# Nanobody substitutions at an aldolase interface

The target is an aldolase from Acetobacteraceae, possibly a single domain of it.

Target sequence: MPTTLQDREQAFEAKFAHDEEVRFLTRARRDKLFAHWAATELRLSEADTNALVKAVIAIPDGPGHEQALLRHVGDRLRGRSAGSEASLAAALGRCMEQAKLLEATADRSGTA

Starting nanobody, numbered sequentially along the chain: EVQLVESGGGLVQAGGSLRLSCVASGIIIETNMMAWYRQPPGNERDWVATIFSERLFYADSVKGRFTVSRDNAKNTLYLQMNSLEPEDTATYYCWDDWDQIWGQGTLVTVSS

The predicted pose of the binder on its target:
């Protein structure tokens, strides 16, 4: 009977799609944390912080997203030590680690 | 301070519809990861739906029946619930993922 094989394929595809949704949301958390890090480095007001967060969230999904993110924030931090390529990469890495901890402690099935 | 205030719950017949609202203050929901959860009587809180940017995510049990949306001008999150079933009976909570804040909840009772 083909139903059992078909069911296993659908379950695998559903799990894969779910895992990609979780990864997308975790990257979104990372990006928001990164915008807040940059806002702190720049000593932005609350209004300017919100504008930076909005701009970061508007960066298109897909290939090149991370490069565009780093370029956008790097342009704002030009001339500061925090704006070096090494500092940006390190900050983004810390934000990713933080985002993964939020994912793990949220105890969410399916996404948050 | 961040506050989430849910409303729109009530008693409805099976097959009916309700629209829940969550008015947010102290945050800008447009740039946030917002969700609906529900807690059936005597049970744990279950994820229902998430909205972030232009992306919508739903629990399998509500797909095709529930729609999450937001009105950025009113800073309000909505949950349109159609084709309600008795198992949808629960207290529904709005969730702000970034600040880890719950609303007070609004009770939905679906009678047969």
């Amino acid at each position: 009977m083909p139903t059992t094989l078909q069911d296993r394929e659908q379950a695998f595809e559903a799990k894969f799609a779910h895992d990609e949704e979780v990864r997308f949301l975790t990257r979104a958390r990372r990006d928001k944390l990164f915008a807040h890090w940059a806002a702190t480095e720049l000593r932005l007001s609350e209004a300017d912080t919100n504008a930076l967060v909005k701009a970061v969230i508007a960066i298109p999904d897909g290939p090149g997203h991370e490069q565009a993110l780093l370029r956008h924030v790097g342009d704002r931090l030009r001339g500061r030590s925090a704006g070096s390529e090494a500092s940006l990469a390190a900050a983004l890495g810390r934000c990713m680690e933080q985002a993964k901890l939020l994912e793990a402690t949220a105890d969410r099935s399916g996404t948050a | 301070e961040v506050q989430l205030v849910e409303s729109g719950g009530g008693l409805v017949q099976a097959g009916g519809s309700l629209r829940l609202s969550c008015v947010a203050s102290g945050i800008i929901i447009e740039t946030n990861m917002m969700a609906w959860y529900r807690q059936p009587p005597g049970n744990e809180r279950d994820w229902v739906a998430t909205i972030f940017s232009e992306r919508l995510f739903y629990a399998d049990s509500v797909k095709g029946r529930f729609t999450v949306s937001r009105d950025n001008a009113k800073n309000t999150l909505y949950l349109q619930m159609n084709s309600l079933e008795p198992e949808d009976t629960a207290t529904y909570y709005c969730w702000d993922d970034w600040d880890q804040i719950w609303g007070q909840g609004t009770l939905v009772t679906v009678s047969s």

Every structure and binding effect described here is a computational prediction, not a measurement.

## CDR2 and the neighbouring loops

The starting nanobody is the initial reference, and design 1 applies p.Glu30Asp/p.Ser53Ile/p.Arg55Leu to it. Binder Glu30 forms a salt bridge with target Lys54, Ser53 grazes target Ile57, and Arg55 lies against target Phe24 while pairing with Asp61. These substitutions greatly weaken the predicted interaction. No reliable pose emerges, so crowding by isoleucine and altered charge pairing remain only possible explanations.

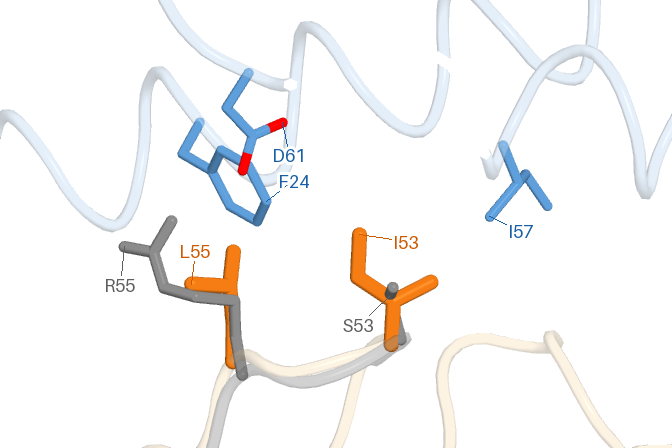
Binder p.Arg55Leu/p.Ser53Ile overlaid on the reference pose, with old side chains gray, new ones orange, and target Phe24, Ile57 and Asp61 blue. In every panel, a dashed line is a polar contact in that particular model; the description keeps to bonds found in a majority of the models.

Design 2 carries p.Glu30Gln/p.Thr50Ser/p.Trp98Thr. Besides Glu30's salt bridge, this affects Thr50, which touches target Ala112, and CDR3's Trp98, which rests on target Lys32, Leu33 and His36. Predicted affinity turns out much lower, and the binding geometry is uncertain. Threonine offers little of tryptophan's broad surface, a plausible cause.

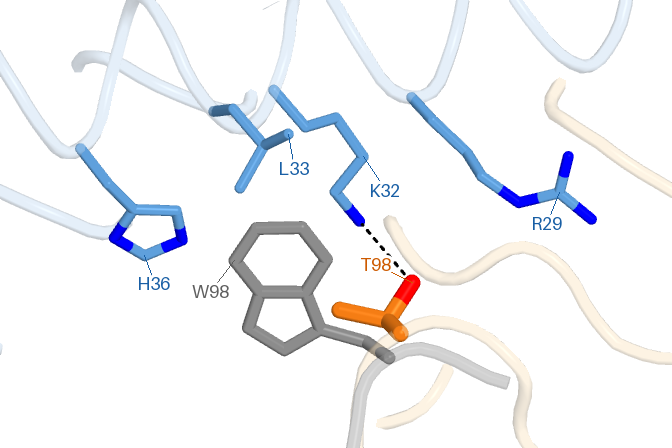
Binder p.Trp98Thr beside target Arg29, Lys32, Leu33 and His36.

Design 3 is p.Asn32Arg/p.Thr50Ala/p.Phe52Leu. Binder Asn32 hydrogen-bonds to target Lys32, Thr50 meets target Ala112, and Phe52 sits against target Phe24, Ala28 and Ile57. The modelled grip loosens sharply, leaving no dependable pose. Arginine may be repelled by the target's lysine, and leucine may cover the hydrophobic patch less well than a flat ring.

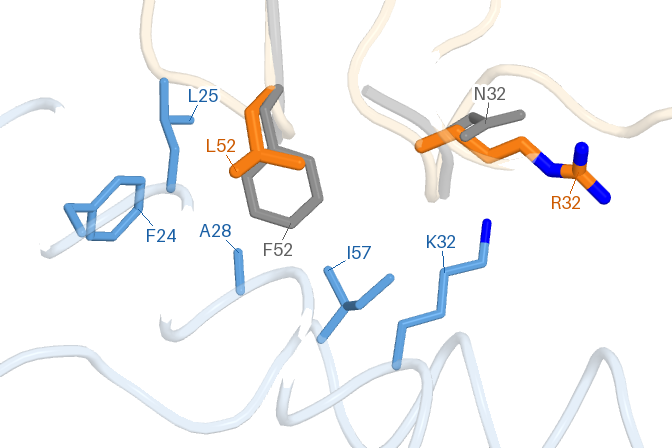
Binder p.Phe52Leu/p.Asn32Arg overlaid on the reference pose near target Phe24, Ala28, Lys32 and Ile57.

Design 4, p.Thr50Val/p.Phe52Trp/p.Trp95Leu, changes the same two CDR2 residues along with Trp95, which has no consistent target contact. The combination seems to hurt predicted binding badly, and its placement is unresolved. Tryptophan may be too bulky at binder position 52, while losing Trp95 could disturb the nanobody's own structure.

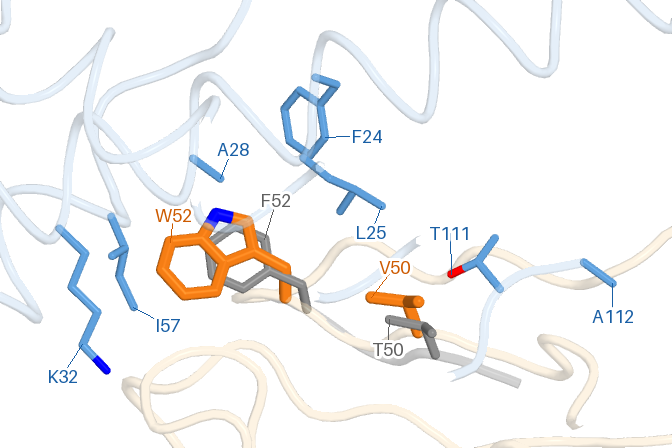
Binder p.Phe52Trp/p.Thr50Val with target Phe24, Ala28, Ile57 and Ala112.

## The helix face from target Glu21 to Arg29

Design 5 introduces p.Met33Tyr/p.Gln100Gly. Met33, in CDR1, nestles against target Leu25 and Arg29, whereas Gln100 makes no lasting contact. Per the model, binding moves far below the reference, with no trustworthy pose. A rigid ring may not fit where flexible methionine does, though glycine could also loosen CDR3.

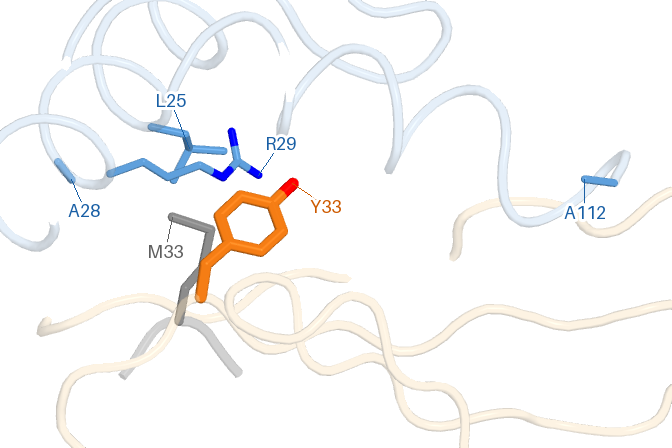
Binder p.Met33Tyr beside target Leu25, Ala28 and Arg29.

Design 6, p.Phe52Tyr/p.Phe57Trp, alters both CDR2 phenylalanines. Binder Phe52 covers target Phe24, Ala28 and Ile57, and Phe57 covers target Glu21, Phe24 and Leu25. Predicted affinity is compromised, though less severely than in the preceding designs. The pose is again uncertain. Both replacements add bulk and a polar group, which this largely nonpolar surface may not accommodate.

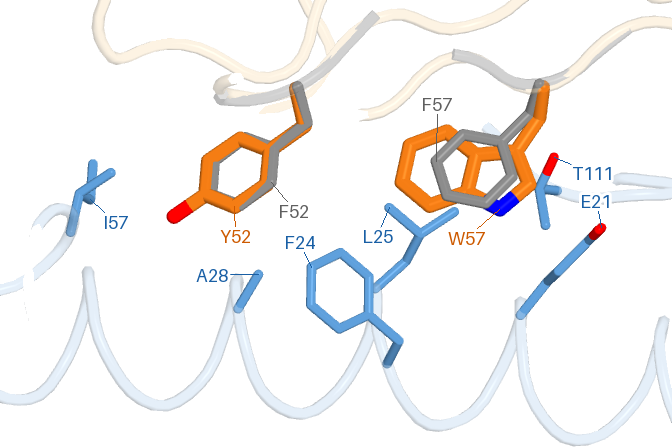
Binder p.Phe52Tyr/p.Phe57Trp overlaid on the reference pose at target Glu21, Phe24, Leu25, Ala28 and Ile57.

## CDR1 and the hydrophobic centre

Design 7 carries p.Ile28Ser/p.Thr31Trp/p.Arg55His. Binder Ile28 only brushes target Asn50. Thr31 touches target Lys54 and Ile57 and makes a backbone hydrogen bond to target Lys32, while Arg55 engages target Phe24 and Asp61. Together, the substitutions strengthen the predicted interaction, and this design becomes the reference.

Binder Trp31 lies on target Lys54 and Ile57 without the hydrogen bond, His55 keeps only the Phe24 contact, and Ser28 has no stable partner. The salt bridges of binder residues 30 and 55 are both gone, so neither appears indispensable. Tryptophan's broad face against the hydrocarbon stem of lysine may more than compensate, although its effect is not isolated.

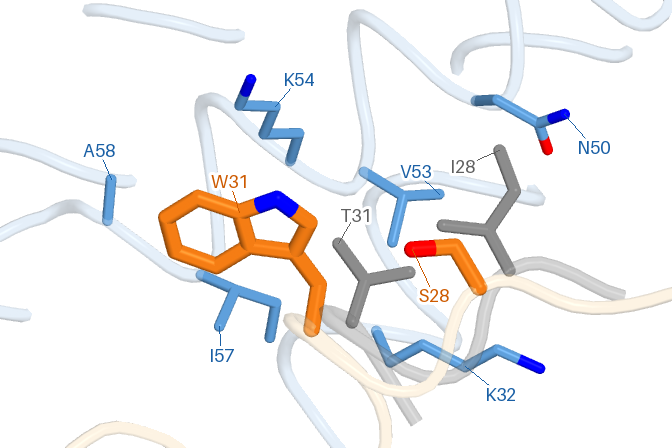
Binder p.Thr31Trp/p.Ile28Ser with target Lys32, Asn50, Lys54 and Ile57.

Design 8 applies p.Phe52Leu/p.Phe57Tyr to the new reference. Here binder Phe52 touches target Phe24, Leu25, Ala28 and Ile57, and Phe57 still meets target Glu21, Phe24 and Leu25. Computed affinity comes out far lower, without a settled pose. Losing one ring and adding a hydroxyl to the other may spoil their joint fit around target Phe24.

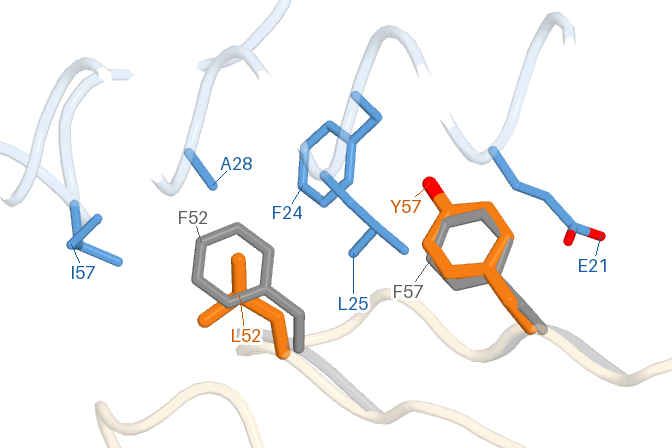
Binder p.Phe57Tyr/p.Phe52Leu with target Glu21, Phe24, Leu25, Ala28 and Ile57.

Design 9 is p.Met33Phe/p.Phe52Met/p.Trp98Tyr. Binder Met33 and Phe52 share target Leu25, and Trp98 now leans on target Arg29 and Lys32. The predicted hold slackens greatly, and no convincing complex forms. Swapping methionine and phenylalanine preserves overall hydrophobicity, so shape may matter at each site, or tyrosine's hydroxyl may be unwelcome.

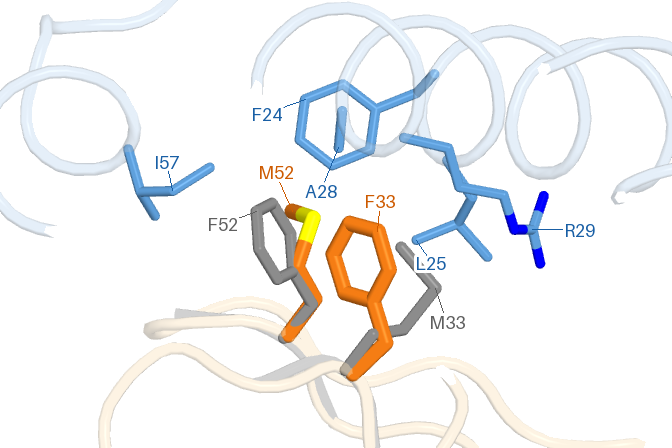
Binder p.Phe52Met/p.Met33Phe overlaid on the reference pose near target Phe24, Leu25, Ala28, Arg29 and Ile57.

Design 10, p.Trp31Tyr/p.Met33His, stays within CDR1, where Trp31 contacts target Lys54 and Ile57 and Met33 contacts target Leu25 and Arg29. The pair appears very harmful to modelled binding, and the pose is undetermined. Tyrosine offers less surface than tryptophan, and histidine puts a polar ring beside a target leucine; either could contribute.

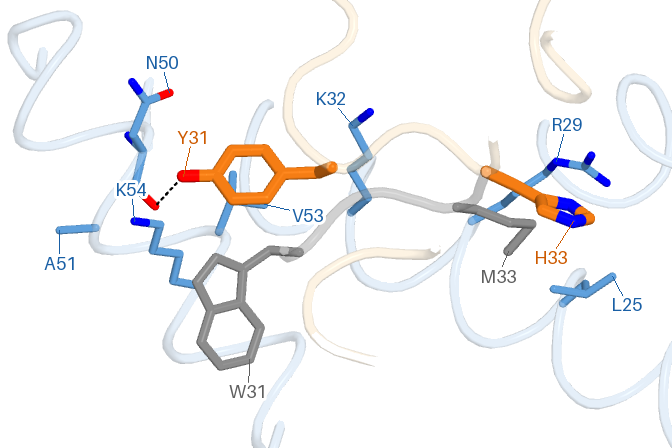
Binder p.Met33His/p.Trp31Tyr with target Leu25, Arg29, Lys32 and Lys54.

Design 11 combines p.Met33Tyr/p.Phe52Leu/p.Gln100Phe. Binder Met33 and Phe52 hold their places around target Leu25, and in this reference Gln100 touches target Leu102. Predicted binding moves steeply downward, with no credible pose. Any benefit from phenylalanine near that leucine may be outweighed by the other two substitutions, both seen in earlier losses.

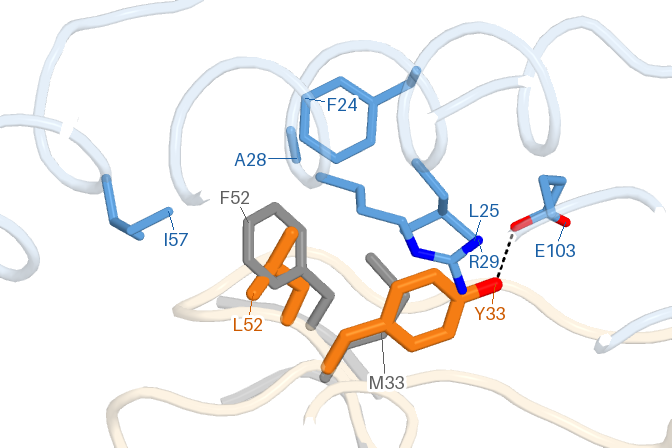
Binder p.Phe52Leu/p.Met33Tyr with target Phe24, Leu25, Ala28, Arg29 and Ile57.

## CDR3 and the region around target Lys32

Design 12 makes p.His55Arg/p.Trp98Phe. Binder His55 rests on target Phe24, and Trp98 on target Arg29 and Lys32. Predicted affinity is improved, making this design the reference.

The pose shifts. Restored Arg55 keeps the Phe24 contact and regains its salt bridge to target Asp61. Binder Phe98 settles against target Ala28, Lys32 and Ile57, with a backbone hydrogen bond to Lys32, while Trp31 gives up its contact with target Ile57. The smaller ring seems to fit closer to the hydrophobic centre, but the recovered charge pair may share the credit.

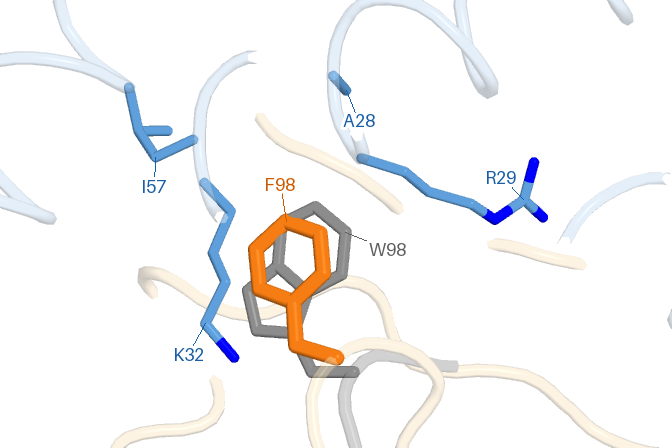
Binder p.Trp98Phe with target Ala28, Arg29, Lys32 and Ile57.

Design 13 applies p.Asp97Glu/p.Phe98Ile to that reference. Binder Asp97 lies against target Arg29 and forms a salt bridge with it, next to Phe98's contacts with target Ala28, Lys32 and Ile57. These substitutions markedly weaken the computed interaction, and the arrangement is unclear. Although charge and hydrophobicity are preserved, glutamate may reach too far, and branched isoleucine may pack poorly in place of a ring.

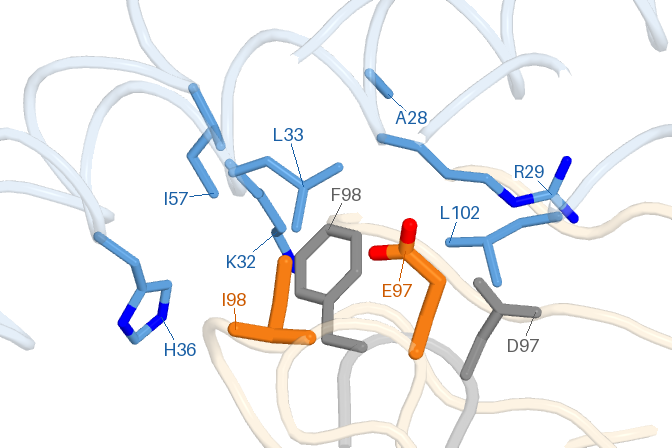
Binder p.Phe98Ile/p.Asp97Glu with target Ala28, Arg29, Lys32 and Ile57.

Design 14, p.Trp31Thr/p.Phe98Trp, restores two starting residues. In the reference, Trp31 touches target Lys54, and Phe98 touches target Ala28, Lys32 and Ile57. Affinity is predicted to be much lower.

The pose shifts, with binder Thr31 on target Val53 and Lys54, and Trp98 back on target Lys32, Leu33 and His36, away from Ala28 and Ile57. This variant differs from the start only by Ser28. The comparison therefore supports Trp31 and Phe98 as a pair, without dividing the benefit between them.

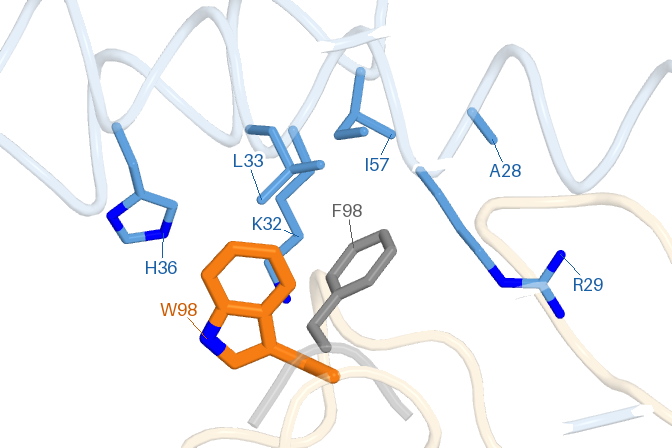
Binder p.Phe98Trp with target Ala28, Lys32, Leu33, His36 and Ile57.

## CDR2 and CDR3 across the shared surface

Design 15 carries p.Thr50Ser/p.Phe52Tyr/p.Phe57Tyr. Binder Thr50 now touches target Leu25, while the two phenylalanines flank target Phe24. The modelled grip loosens drastically, and no firm pose is found. All three substitutions make the patch more polar, and burying hydroxyls without hydrogen-bond partners would be costly.

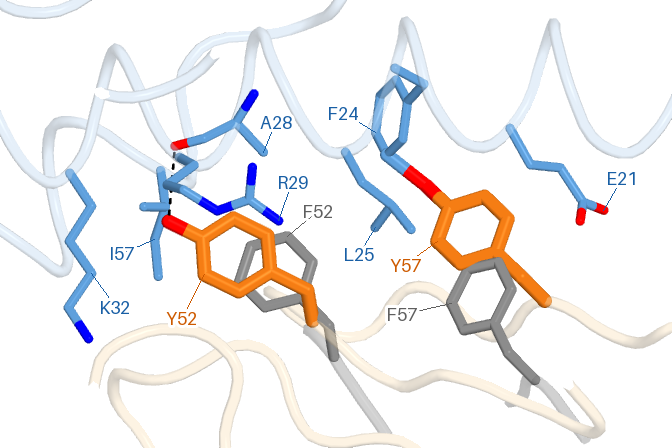
Binder p.Phe52Tyr/p.Phe57Tyr with target Glu21, Phe24, Leu25, Ala28 and Ile57.

Design 16 is p.Arg55Tyr/p.Phe98Met/p.Asp99Gly. Binder Arg55 engages target Phe24 and Asp61, Phe98 sits by target Ala28, Lys32 and Ile57, and Asp99 skims target Lys32. The set seems to cost a great deal of predicted binding, leaving the pose in doubt. Methionine and glycine may make CDR3 too flexible, while tyrosine cannot supply arginine's charge.

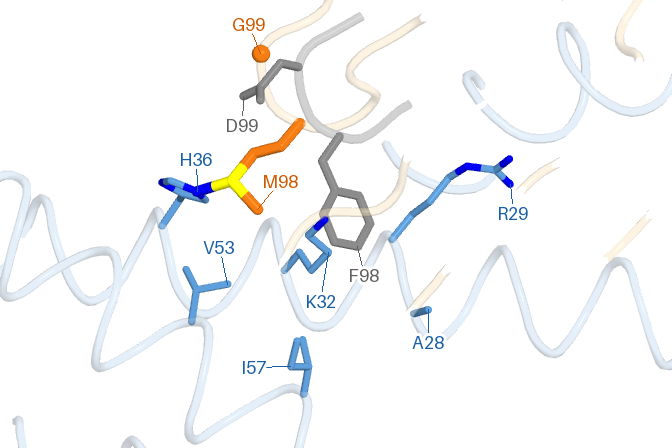
Binder p.Phe98Met/p.Asp99Gly with target Ala28, Arg29, Lys32 and Ile57.

Design 17, p.Arg55Thr/p.Asp97Ala, replaces the binder's salt-bridge partners for target Asp61 and Arg29. Modelled binding falls far beneath the reference, with no reliable placement. Design 7 tolerates losing the Asp61 bridge, so suspicion falls on Asp97, on losing both bridges at once, or on threonine's short reach toward target Phe24.

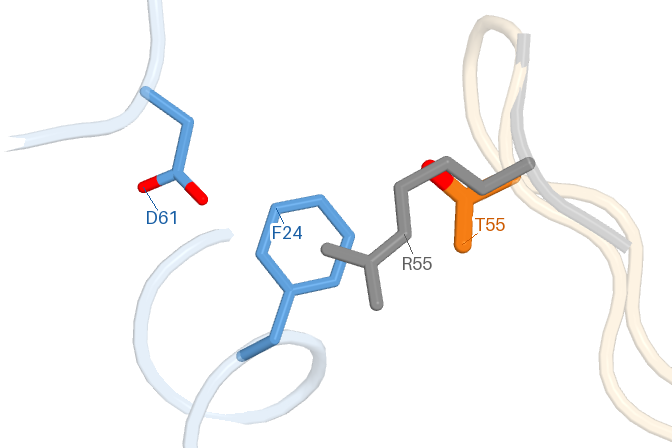
Binder p.Arg55Thr overlaid on the reference pose beside target Phe24 and Asp61.

Design 18 makes p.Phe52Thr/p.Phe57Ile/p.Phe98Met. These three binder rings together cover target Glu21, Phe24, Leu25, Ala28, Lys32 and Ile57. Predicted affinity is severely compromised, and the complex has no well-defined pose. Smaller or more flexible side chains probably cannot reproduce that continuous nonpolar cover.

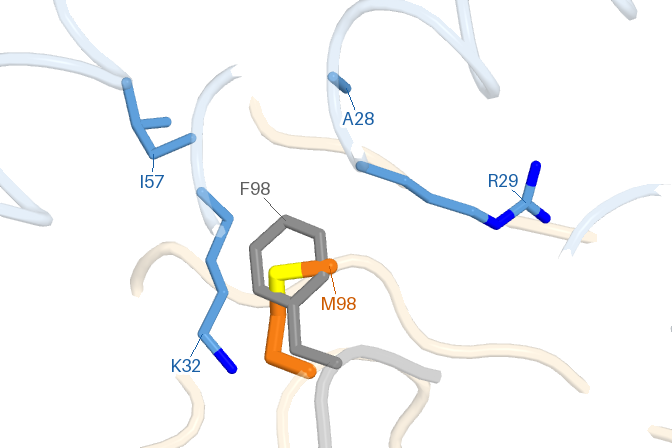
Binder p.Phe98Met overlaid on the reference pose near target Ala28, Arg29, Lys32 and Ile57.

## What the target asks of a binder

The best overall is design 12, which differs from the start by p.Ile28Ser/p.Thr31Trp/p.Trp98Phe. It is predicted to bind far better than the starting nanobody, with moderate confidence in the modelled interface.

Final sequence: EVQLVESGGGLVQAGGSLRLSCVASGISIEWNMMAWYRQPPGNERDWVATIFSERLFYADSVKGRFTVSRDNAKNTLYLQMNSLEPEDTATYYCWDDFDQIWGQGTLVTVSS

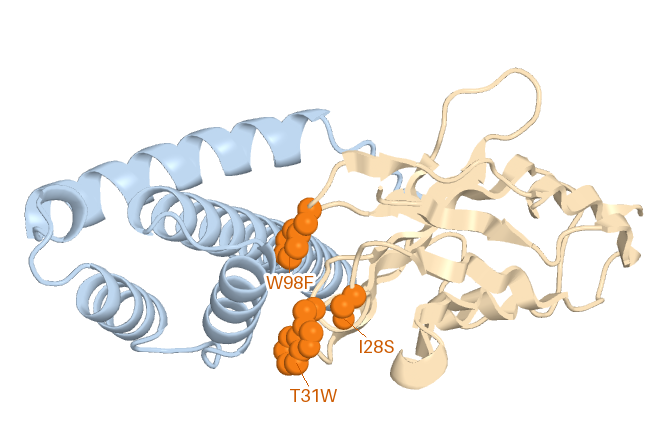
The whole final complex, with the target pale blue, the binder pale orange, and side chains that differ from the start as orange spheres.

The predictions favor a close-fitting hydrophobic cover over target Phe24, Leu25, Ala28 and Ile57. Phenylalanines at binder positions 52, 57 and 98 supply most of it, with flexible Met33 and small Thr50 against target Leu25. A broad tryptophan at binder position 31, lying on target Lys54, is favored in combination with Phe98.

Around this centre, the predictions favor short, acidic Asp97 opposite target Arg29, and long, basic Arg55 across target Phe24 to Asp61, although histidine also serves at 55 in one improved design. Framework Trp47 and CDR3 Gln100 add peripheral contacts with target Arg108 and Leu102.

The substitutions to avoid, on these predictions, are rings at binder position 33, tyrosine or non-aromatic residues at 52, 57 and 98, tryptophan at 52 or 57, and replacements of Asp97. Every design changes several residues at once, so these preferences are inferred from recurring patterns, and none is established for a single position.